The target is the Methanothrix UPF0284 protein MCON_0567: MPEWIYPDFGPRPKRPLFLCIISNTDTGKIPGLSAAGTSPELTDYTPGADAELVETNRIITMPELPEAPGGSPTPAVVTKAALNLTGINSLFVASGLRKKPAVPYVELGGQPGGDIRKKSAVIDPQGTFERARRLGSKLAGLSDCIFIGESIAGGTTTALAVLRALGYREKVSSSFVSNPTGLKEQVAAEAMARAGVAPGSLKGDPMEAIRELGDPMMPCALGLISGLSGSRVVLAGGTQMATVLALAKALDLKGDISIATTKYIMEDTTANFRQIVEATGRPYFYADPGLESSKIPGLQVYAQGYVKEGVGMGGASLLAGLYGFSQQQLVSETDRVLMTVELPKK

The starting design is a 90-residue minibinder: MDEDRRELFRIFVEAASGRDKEKTKEELRKFFKRNGLDEELFEDVIEFFAEVKKEGDNSLNFETTLEMLEFVKKIMKELDEREEKRRRRR

Backbone model:
């Protein structure tokens, strides 16, 4: 077992498949929740740009590299590096996506999520769940272990609201450059007041929590889990995927379900990822991508908590380690990906 | 490990997008020939992709995706059977 992966995952999967859900929510366009210096309009493009980066090492539909909060490069560069090293196939699944990427992706349908302060968040989450379950059922048998990542701006804010509706005492992740924790808590409180939802009041009705307070990624992930009940499923993410795990528990979804994240999530004292996951009773794992050793300052600051998770970065890093690559090989490949990413001409 | 199955998946995802149909048809032909896969199955696959409509520049229509995955499973099963047949003759 590589020394930068915790705890022991067991033998590497024989035929892993890396899924990533790309979605939009108008909650992510609330001023102060986007990356510093970017417009809310560009936020619509970031999930598709992440897909383009991972599939092609190019950004095609967005004029600039997607930035995580605080101006650091998107975690998609880490995911791309891990997938480059391992040769693992990826498949992007659009659920409620607003802007189409210029690479192949599965169109699951649905509408972008609403601003949770103003209206019910997800139209027909059960329909999204059922379509995703059908997809999961068809994917069953193609892979012995399916990793599921996410790319959705504003997803930590919807996650906070959903977790509170389910009765968890959740703190959201924050970063040093942008500290919107107070804003995220305010948005969640406004959304819960609008919906008439008290903390814990939807513990028995997780689909209603999604409908009022969630986002389109959530029912897609749950449907995939349900369709893959005979396969090993690893949710690849931080608080947003811990929320999916909490929802899966509330729905009593069966199967070999676990979560993989980064050391940066595990060390974040402003969020309670570990407490949430432990309450579900599901196994969790994490990888240390070692980005403090990067030659690129924007990646070095990941170790300071500027970027903690996204696009399945932790799960992808874990896969690289299971394939026998060293932490330094992952760092070097991440540097190379970032230095060689092609941007559209202006 | 299973490089052929990874390559098959990549080719099918590209073919299902409806882009570069002649390129992906030629890639599929080479894949089937290289692996000695059933000609009737190849013709079924080509007929399926000929009917794929370009619904967006790069989106895979949902129902098309489900059918695509069934073809991938059939081909993987044939690959497994041929690999087992080769092992028995050794």
């Amino acid at each position: 077992m590589p020394e930068w992966i915790y705890p022991d995952f067991g033998p590497r999967p024989k035929r892993p498949l890396f899924l990533c859900i790309i979605s939009n929510t108008d909650t992510g366009k609330i001023p102060g929740l986007s990356a510093a210096g970017t417009s809310p309009e560009l936020t619509d493009y970031t999930p598709g740009a992440d897909a383009e980066l991972v599939e092609t090492n190019r950004i095609i539909t967005m004029p600039e590299l997607p930035e995580a909060p605080g101006g650091s490069p998107t975690p998609a560069v880490v995911t791309k590096a891990a997938l480059n090293l391992t040769g693992i196939n990826s498949l992007f699944v659009a659920s409620g996506l607003r802007k189409k990427p210029a690479v192949p992706y599965v169109e699951l349908g649905g509408q972008p999520g609403g601003d949770i302060r103003k209206k019910s968040a997800v139209i027909d989450p059960q329909g999204t769940f059922e379509r995703a379950r059908r997809l999961g059922s068809k994917l069953a048998g193609l892979s012995d272990c399916i990793f599921i990542g996410e790319s959705i701006a504003g997803g930590t804010t919807t996650a906070l609201a959903v977790l509170r509706a389910l009765g968890y005492r959740e703190k959201v992740s924050s970063s040093f450059v942008s500290n919107p924790t107070g804003l995220k808590e305010q948005v969640a409180a406004e959304a819960m007041a609008r919906a008439g939802v008290a903390p814990g009041s939807l513990k028995g009705d997780p689909m209603e929590a999604i409908r009022e307070l969630g986002d389109p990624m959530m029912p897609c992930a749950l449907g995939l889990i349900s369709g893959l009940s005979g396969s090993r499923v690893v949710l690849a993410g931080g608080t947003q995927m811990a929320t999916v795990l909490a929802l899966a528990k509330a729905l009593d979804l069966k199967g070999d379900i676990s979560i993989a994240t980064t050391k940066y999530i595990m060390e974040d004292t402003t969020a309670n990822f570990r407490q949430i996951v432990e309450a579900t009773g599901r196994p969790y794992f994490y990888a240390d991508p070692g980005l403090e050793s990067s030659k690129i300052p924007g990646l070095q600051v990941y170790a300071q908590g500027y970027v903690k998770e996204g696009v399945g970065m932790g799960g992808a890093s874990l896969l690289a380690g299971l394939y026998g690559f060293s932490q330094q090989q992952l760092v070097s490949e991440t540097d190379r990906v970032l230095m060689t990413v092609e941007l559209p001409k202006k | 490990m299973d490089e052929d199955r990874r390559e098959l998946f990549r080719i099918f995802v590209e073919a299902a997008s409806g882009r570069d149909k002649e390129k992906t048809k030629e890639e599929l032909r080479k894949f089937f020939k290289r692996n000695g896969l059933d000609e009737e199955l190849f013709e079924d696959v080509i007929e399926f992709f000929a009917e794929v409509k370009k619904e967006g520049d790069n989106s895979l229509n949902f129902e098309t995706t489900l059918e695509m995955l069934e073809f991938v499973k059939k081909i993987m099963k044939e690959l497994d059977e041929r690999e087992e047949k080769r092992r028995r003759r050794r």

The site spans three neighboring parts of the target. The binder's first helix lies against target Leu17, Asn89 and Leu91, near Arg15. A binder loop runs alongside target residues Ala102 to Glu107, pairing backbone to backbone. The binder's fourth helix meets a target helix bearing Arg131, Arg134 and Lys138, and reaches Leu142 just beyond it.

All structures and outcomes here are computed predictions, and real binding may differ. Each step changes the current lead, the best binder so far.

## Step 1: Position 19

We begin with tryptophan in place of Arg19, a loop residue resting on target Pro104. Evaluated for its predicted effect on binding, the change is neutral. Tryptophan rests on the same proline and finds no new partner, which may be why its large ring adds little. The starting design remains the current lead.

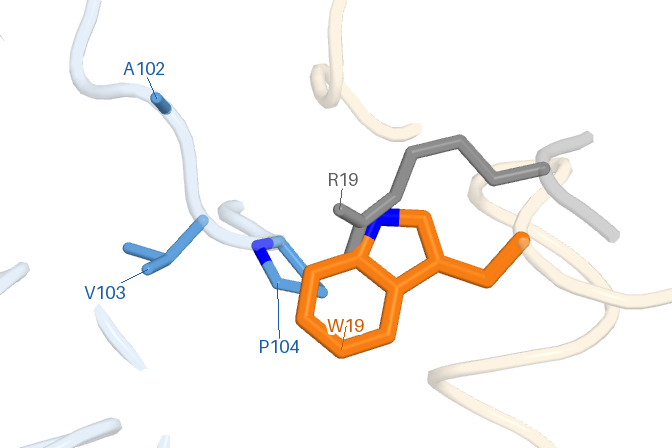
Tryptophan (orange) in place of Arg19 (gray), with target Ala102, Val103 and Pro104 in blue. The close-ups each come from a single predicted structure, whose polar contacts are dashed; some don't hold up in repeat predictions, and the text doesn't count them.

## Step 2: Position 62

Next is serine in place of Phe62, which sits in the fourth helix against target Leu108, Arg131 and Arg134. The calculations indicate that this disfavors complex formation.

Serine only grazes target Glu107 and Leu108, and binder Leu66 loses touch with target Leu135. A small polar group probably cannot cover the nonpolar surface offered by a leucine and the stems of arginines. Phe62 stays.

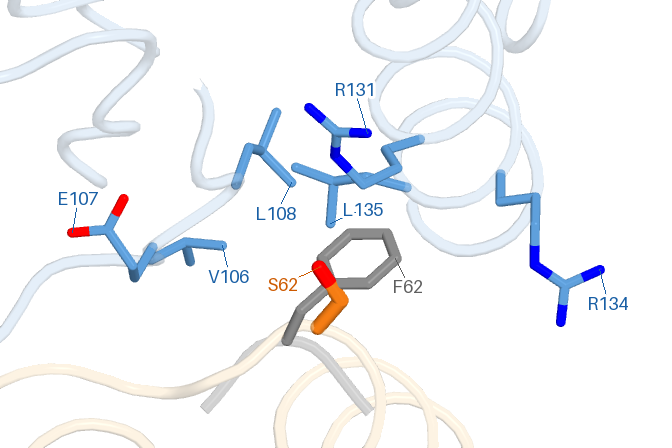
Serine in place of Phe62, near target Leu108, Arg131, Arg134 and Leu135.

## Step 3: Position 56

This step puts glutamate in place of Gly56, a loop residue with no lasting contact with the target. The predicted verdict is improved binding, and Glu56 joins the current lead.

Glutamate makes no consistent contact either. Next door, binder Asp57 now leans on target Lys100, while binder Asn58 loses its backbone hydrogen bond to target Tyr105. The contacts do not clearly explain the gain, though replacing a flexible glycine may steady the loop, and negative charge may suit the nearby lysine.

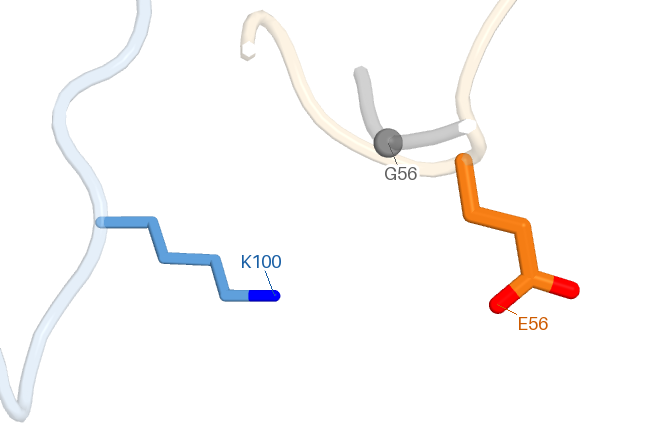
Glutamate in place of Gly56, with target Lys100.

## Step 4: Positions 60 and 62

Two changes come together: isoleucine in place of Leu60 and leucine in place of Phe62. In the loop, Leu60 touches target Pro104, Tyr105 and Val106 and pairs with the backbone of Tyr105 and Glu107. Phe62 meets target Leu108, Arg131, Arg134 and Leu135. Computationally, this binder compares favorably with the current lead, and both changes carry forward.

Ile60 keeps the backbone pairing and the contact with Tyr105, and Leu62 keeps Leu108 and Arg131. The fourth helix gives up some contacts, but in the first, Phe9, Val13 and Ser17 pick up target Leu142, Leu91 and Pro104, respectively. The binder may be settling into a better overall fit, although neither change can be credited alone.

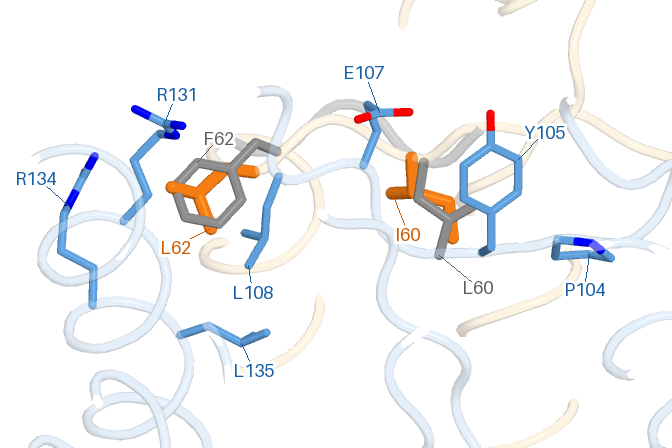
Isoleucine in place of Leu60 and leucine in place of Phe62, near target Tyr105, Glu107, Leu108 and Arg131.

## Step 5: Positions 62 and 66

Now come histidine in place of Leu62, which touches target Leu108 and Arg131, and threonine in place of Leu66, which touches target Arg134 and Lys138. If these changes were made, binding would be expected to suffer.

His62 touches only Arg134 and Thr66 only Lys138, and binder Glu63 loses its salt bridge to Arg134. As in step 2, this patch seems to prefer nonpolar partners despite its charge. Both leucines stay.

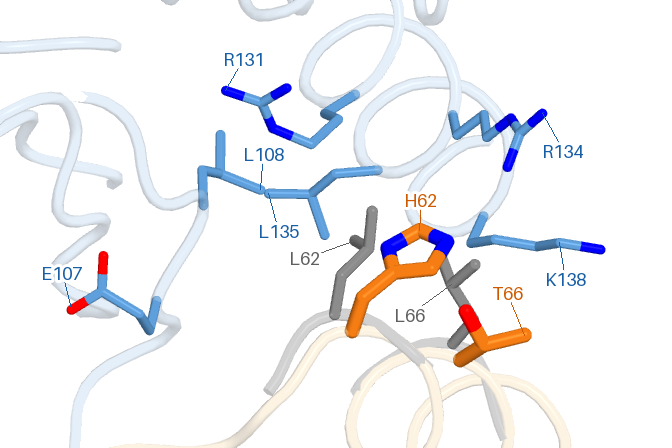
Histidine in place of Leu62 and threonine in place of Leu66, near target Leu108, Arg131, Arg134 and Lys138.

## Step 6: Positions 58 and 70

Here we have tyrosine in place of Asn58 and aspartate in place of Glu70. Asn58 lies on target Ala102 and Val103, and in the current lead it again pairs with the Tyr105 backbone. Glu70, in the fourth helix, forms a salt bridge with target Lys138. Think of the pair as neutral for predicted binding.

Both positions keep those interactions. Tyr58 also spreads over target Pro104 and Tyr105, Asp70 presses against Lys138, and binder Ser59 reaches target Glu107. The added contact brings no evident benefit, and neither change is kept.

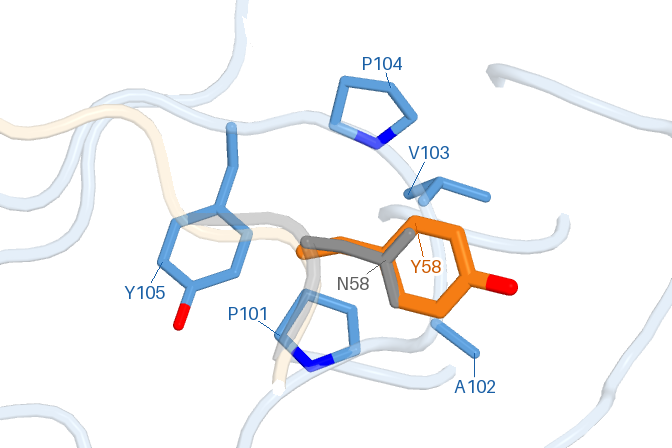
Tyrosine in place of Asn58, beside target Pro101 through Tyr105.

## Step 7: Positions 58 and 59

Tyrosine in place of Asn58 returns, now with valine in place of Ser59, a loop neighbor that touches target Tyr105. The computed call on binding is neutral.

Tyr58 spreads as before and Val59 adds target Glu107. The salt bridge to target Lys100 passes from binder Asp57 to Glu56, possibly an even trade. The current lead stands.

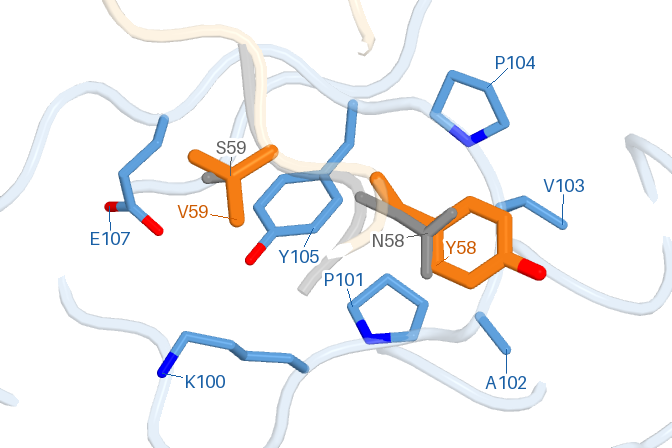
Tyrosine in place of Asn58 and valine in place of Ser59, with target Lys100 through Tyr105 and Glu107.

## Step 8: Position 58

This time tyrosine in place of Asn58, over target Ala102 and Val103, comes alone. The calculations indicate that it is neutral toward complex formation.

Tyrosine again adds target Pro104 and Tyr105, and binder Ser59 reaches target Glu107. What matters here may be the backbone hydrogen bond, which asparagine and tyrosine both supply. Asn58 stays.

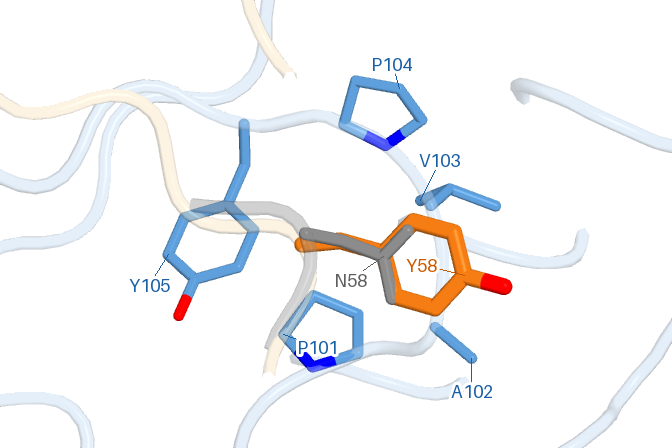
Tyrosine in place of Asn58, with target Ala102, Val103, Pro104 and Tyr105.

## Step 9: Positions 5 and 9

The first helix gets tyrosine in place of Arg5 and asparagine in place of Phe9. Arg5 lies against the like-charged target Arg15, while Phe9 nestles among target Leu17, Asn89, Leu91 and Leu142. The predicted verdict is greatly reduced binding, and both changes are dropped.

Tyr5 hydrogen-bonds to Arg15, but Asn9 keeps only Asn89. Other contacts shift too, with binder Arg6 losing its backbone hydrogen bond to Asn89. Taking an aromatic ring out of a leucine cluster is the likeliest cause, though the changes are not tested separately.

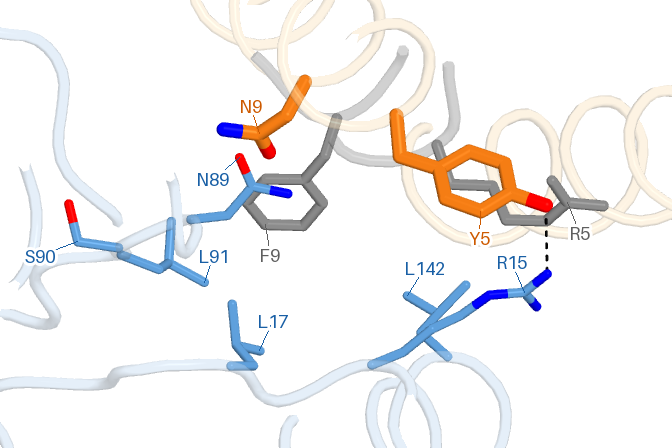
Tyrosine in place of Arg5 and asparagine in place of Phe9, near target Arg15, Leu17, Asn89, Leu91 and Leu142.

## Step 10: Position 59

Valine in place of Ser59, against target Tyr105, now appears by itself. Computationally, this design binds comparably to the current lead.

As in step 7, valine adds target Glu107, and binder Glu56 takes over target Lys100 from Asp57. The loop seems to accept either arrangement, and Ser59 stays.

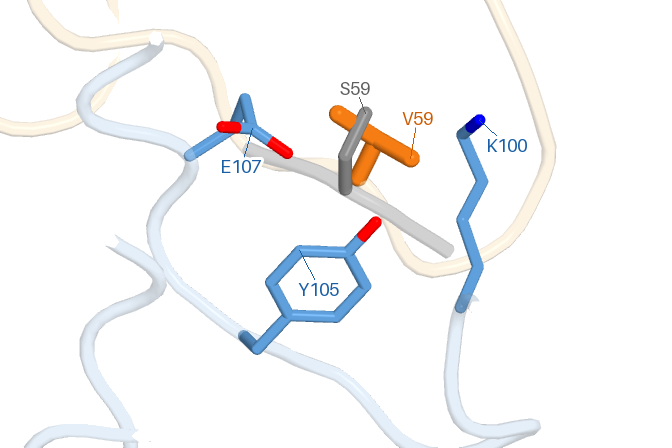
Valine in place of Ser59, with target Lys100, Tyr105 and Glu107.

## Step 11: Positions 58 and 69

This step combines aspartate in place of Asn58, on target Ala102 and Val103, with histidine in place of Leu69, a fourth-helix residue on target Lys138 and Leu139. If both were made, the model suggests, binding would probably be compromised.

Asp58 keeps the asparagine's contacts, and His69 adds target Leu142. However, binder Phe9 loses that leucine, and binder Lys73 trades its hydrogen bond to target Ala140 for other contacts. A polar histidine may sit poorly among leucines, but the new charge at position 58 could also contribute. Neither is kept.

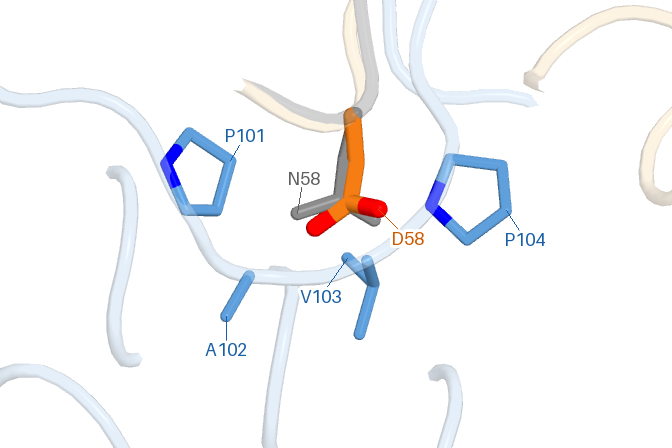
Aspartate in place of Asn58, beside target Pro101 through Pro104.

## Step 12: Valine at position 73

Further along the fourth helix comes valine in place of Lys73, which touches target Leu142 and hydrogen-bonds to the backbone of target Lys138 and Ala140. Think of this as a neutral change for modelled binding.

Valine gives up the hydrogen bonds and rests on target Gly141 and Leu142. Those bonds may be worth little, since water competes for such partners. Lys73 stays.

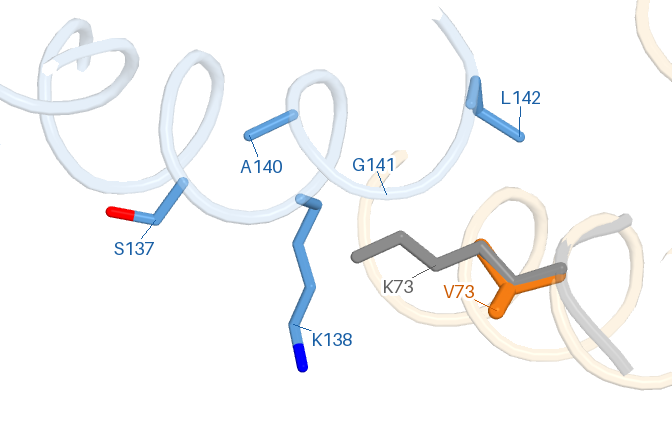
Valine in place of Lys73, near target Lys138, Ala140, Gly141 and Leu142.

## Step 13: Glutamate at position 73

Glutamate in place of Lys73 reverses the charge facing that same stretch of target backbone. Judged on predicted binding, the call is neutral.

Glu73 also rests on target Gly141 and Leu142, and that leucine gains binder Leu69 while losing Phe9. With positive, negative and nonpolar side chains faring alike, charge seems unimportant here. The current lead is unchanged.

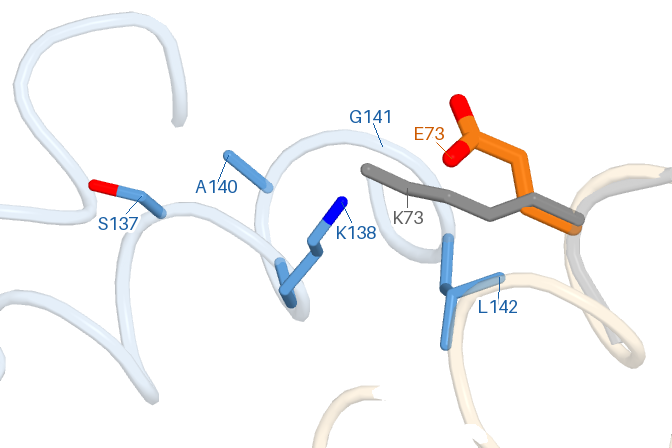
Glutamate in place of Lys73, near target Lys138, Ala140, Gly141 and Leu142.

## Step 14: Position 2

Early in the first helix comes glutamate in place of Asp2, which only brushes target Lys14 and Arg15. The calculations indicate no real effect on complex formation.

The longer side chain reaches Lys14 and forms a salt bridge with Arg15. An ion pair near a mobile chain end may repay little more than the cost of holding it still. Asp2 stays.

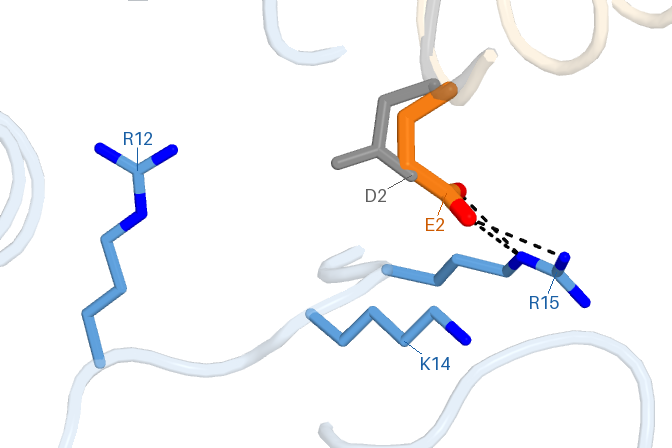
Glutamate in place of Asp2, with target Arg12, Lys14 and Arg15.

## Step 15: Positions 14 and 58

Alanine in place of Glu14, a first-helix residue that skims target Pro104, accompanies tyrosine in place of Asn58, on target Ala102 and Val103. The predicted verdict is essentially unchanged binding.

Ala14 likewise skims Pro104, Tyr58 extends onto it, and binder Arg10 gains a hydrogen bond to target Asn89. Position 14 is probably too peripheral to matter much. Neither change is kept.

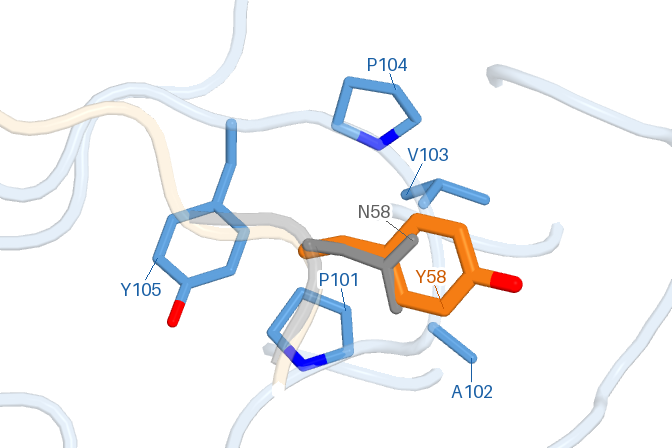
Tyrosine in place of Asn58, alongside target Pro101 through Tyr105.

## What this target wants

The best design overall comes from step 4. It carries Glu56, Ile60 and Leu62, and is predicted to bind better than the start, with a confidently modelled interface.

Its sequence is: MDEDRRELFRIFVEAASGRDKEKTKEELRKFFKRNGLDEELFEDVIEFFAEVKKEEDNSINLETTLEMLEFVKKIMKELDEREEKRRRRR

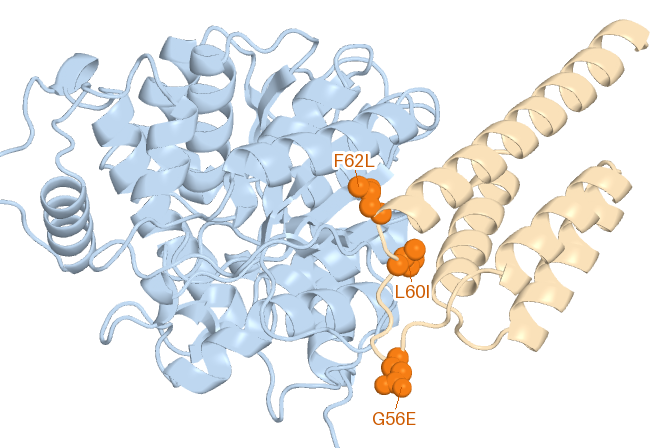
The whole final complex, with the target pale blue, the binder pale orange and the side chains that differ from the start as orange spheres.

The predictions favor nonpolar anchors on both contacting helices of the binder: phenylalanine at 9 among the target's leucines, a sizable hydrophobic residue at 62, and leucines at 66 and 69. The evidence for 9, 66 and 69 comes only from paired changes. Alongside them, binder Glu63 and Glu70 complement target Arg134 and Lys138.

In the loop, the predictions favor glutamate over glycine at 56, and Ile60 in combination with Leu62, with the backbone paired to target Tyr105 and Glu107. Binder positions 2, 14, 19, 59 and 73 tolerate the changes tried, as 58 tolerates tyrosine, but none brings a computed gain. What the predictions argue against is small or polar side chains at the anchors, with the steepest loss in the design that gives up Phe9.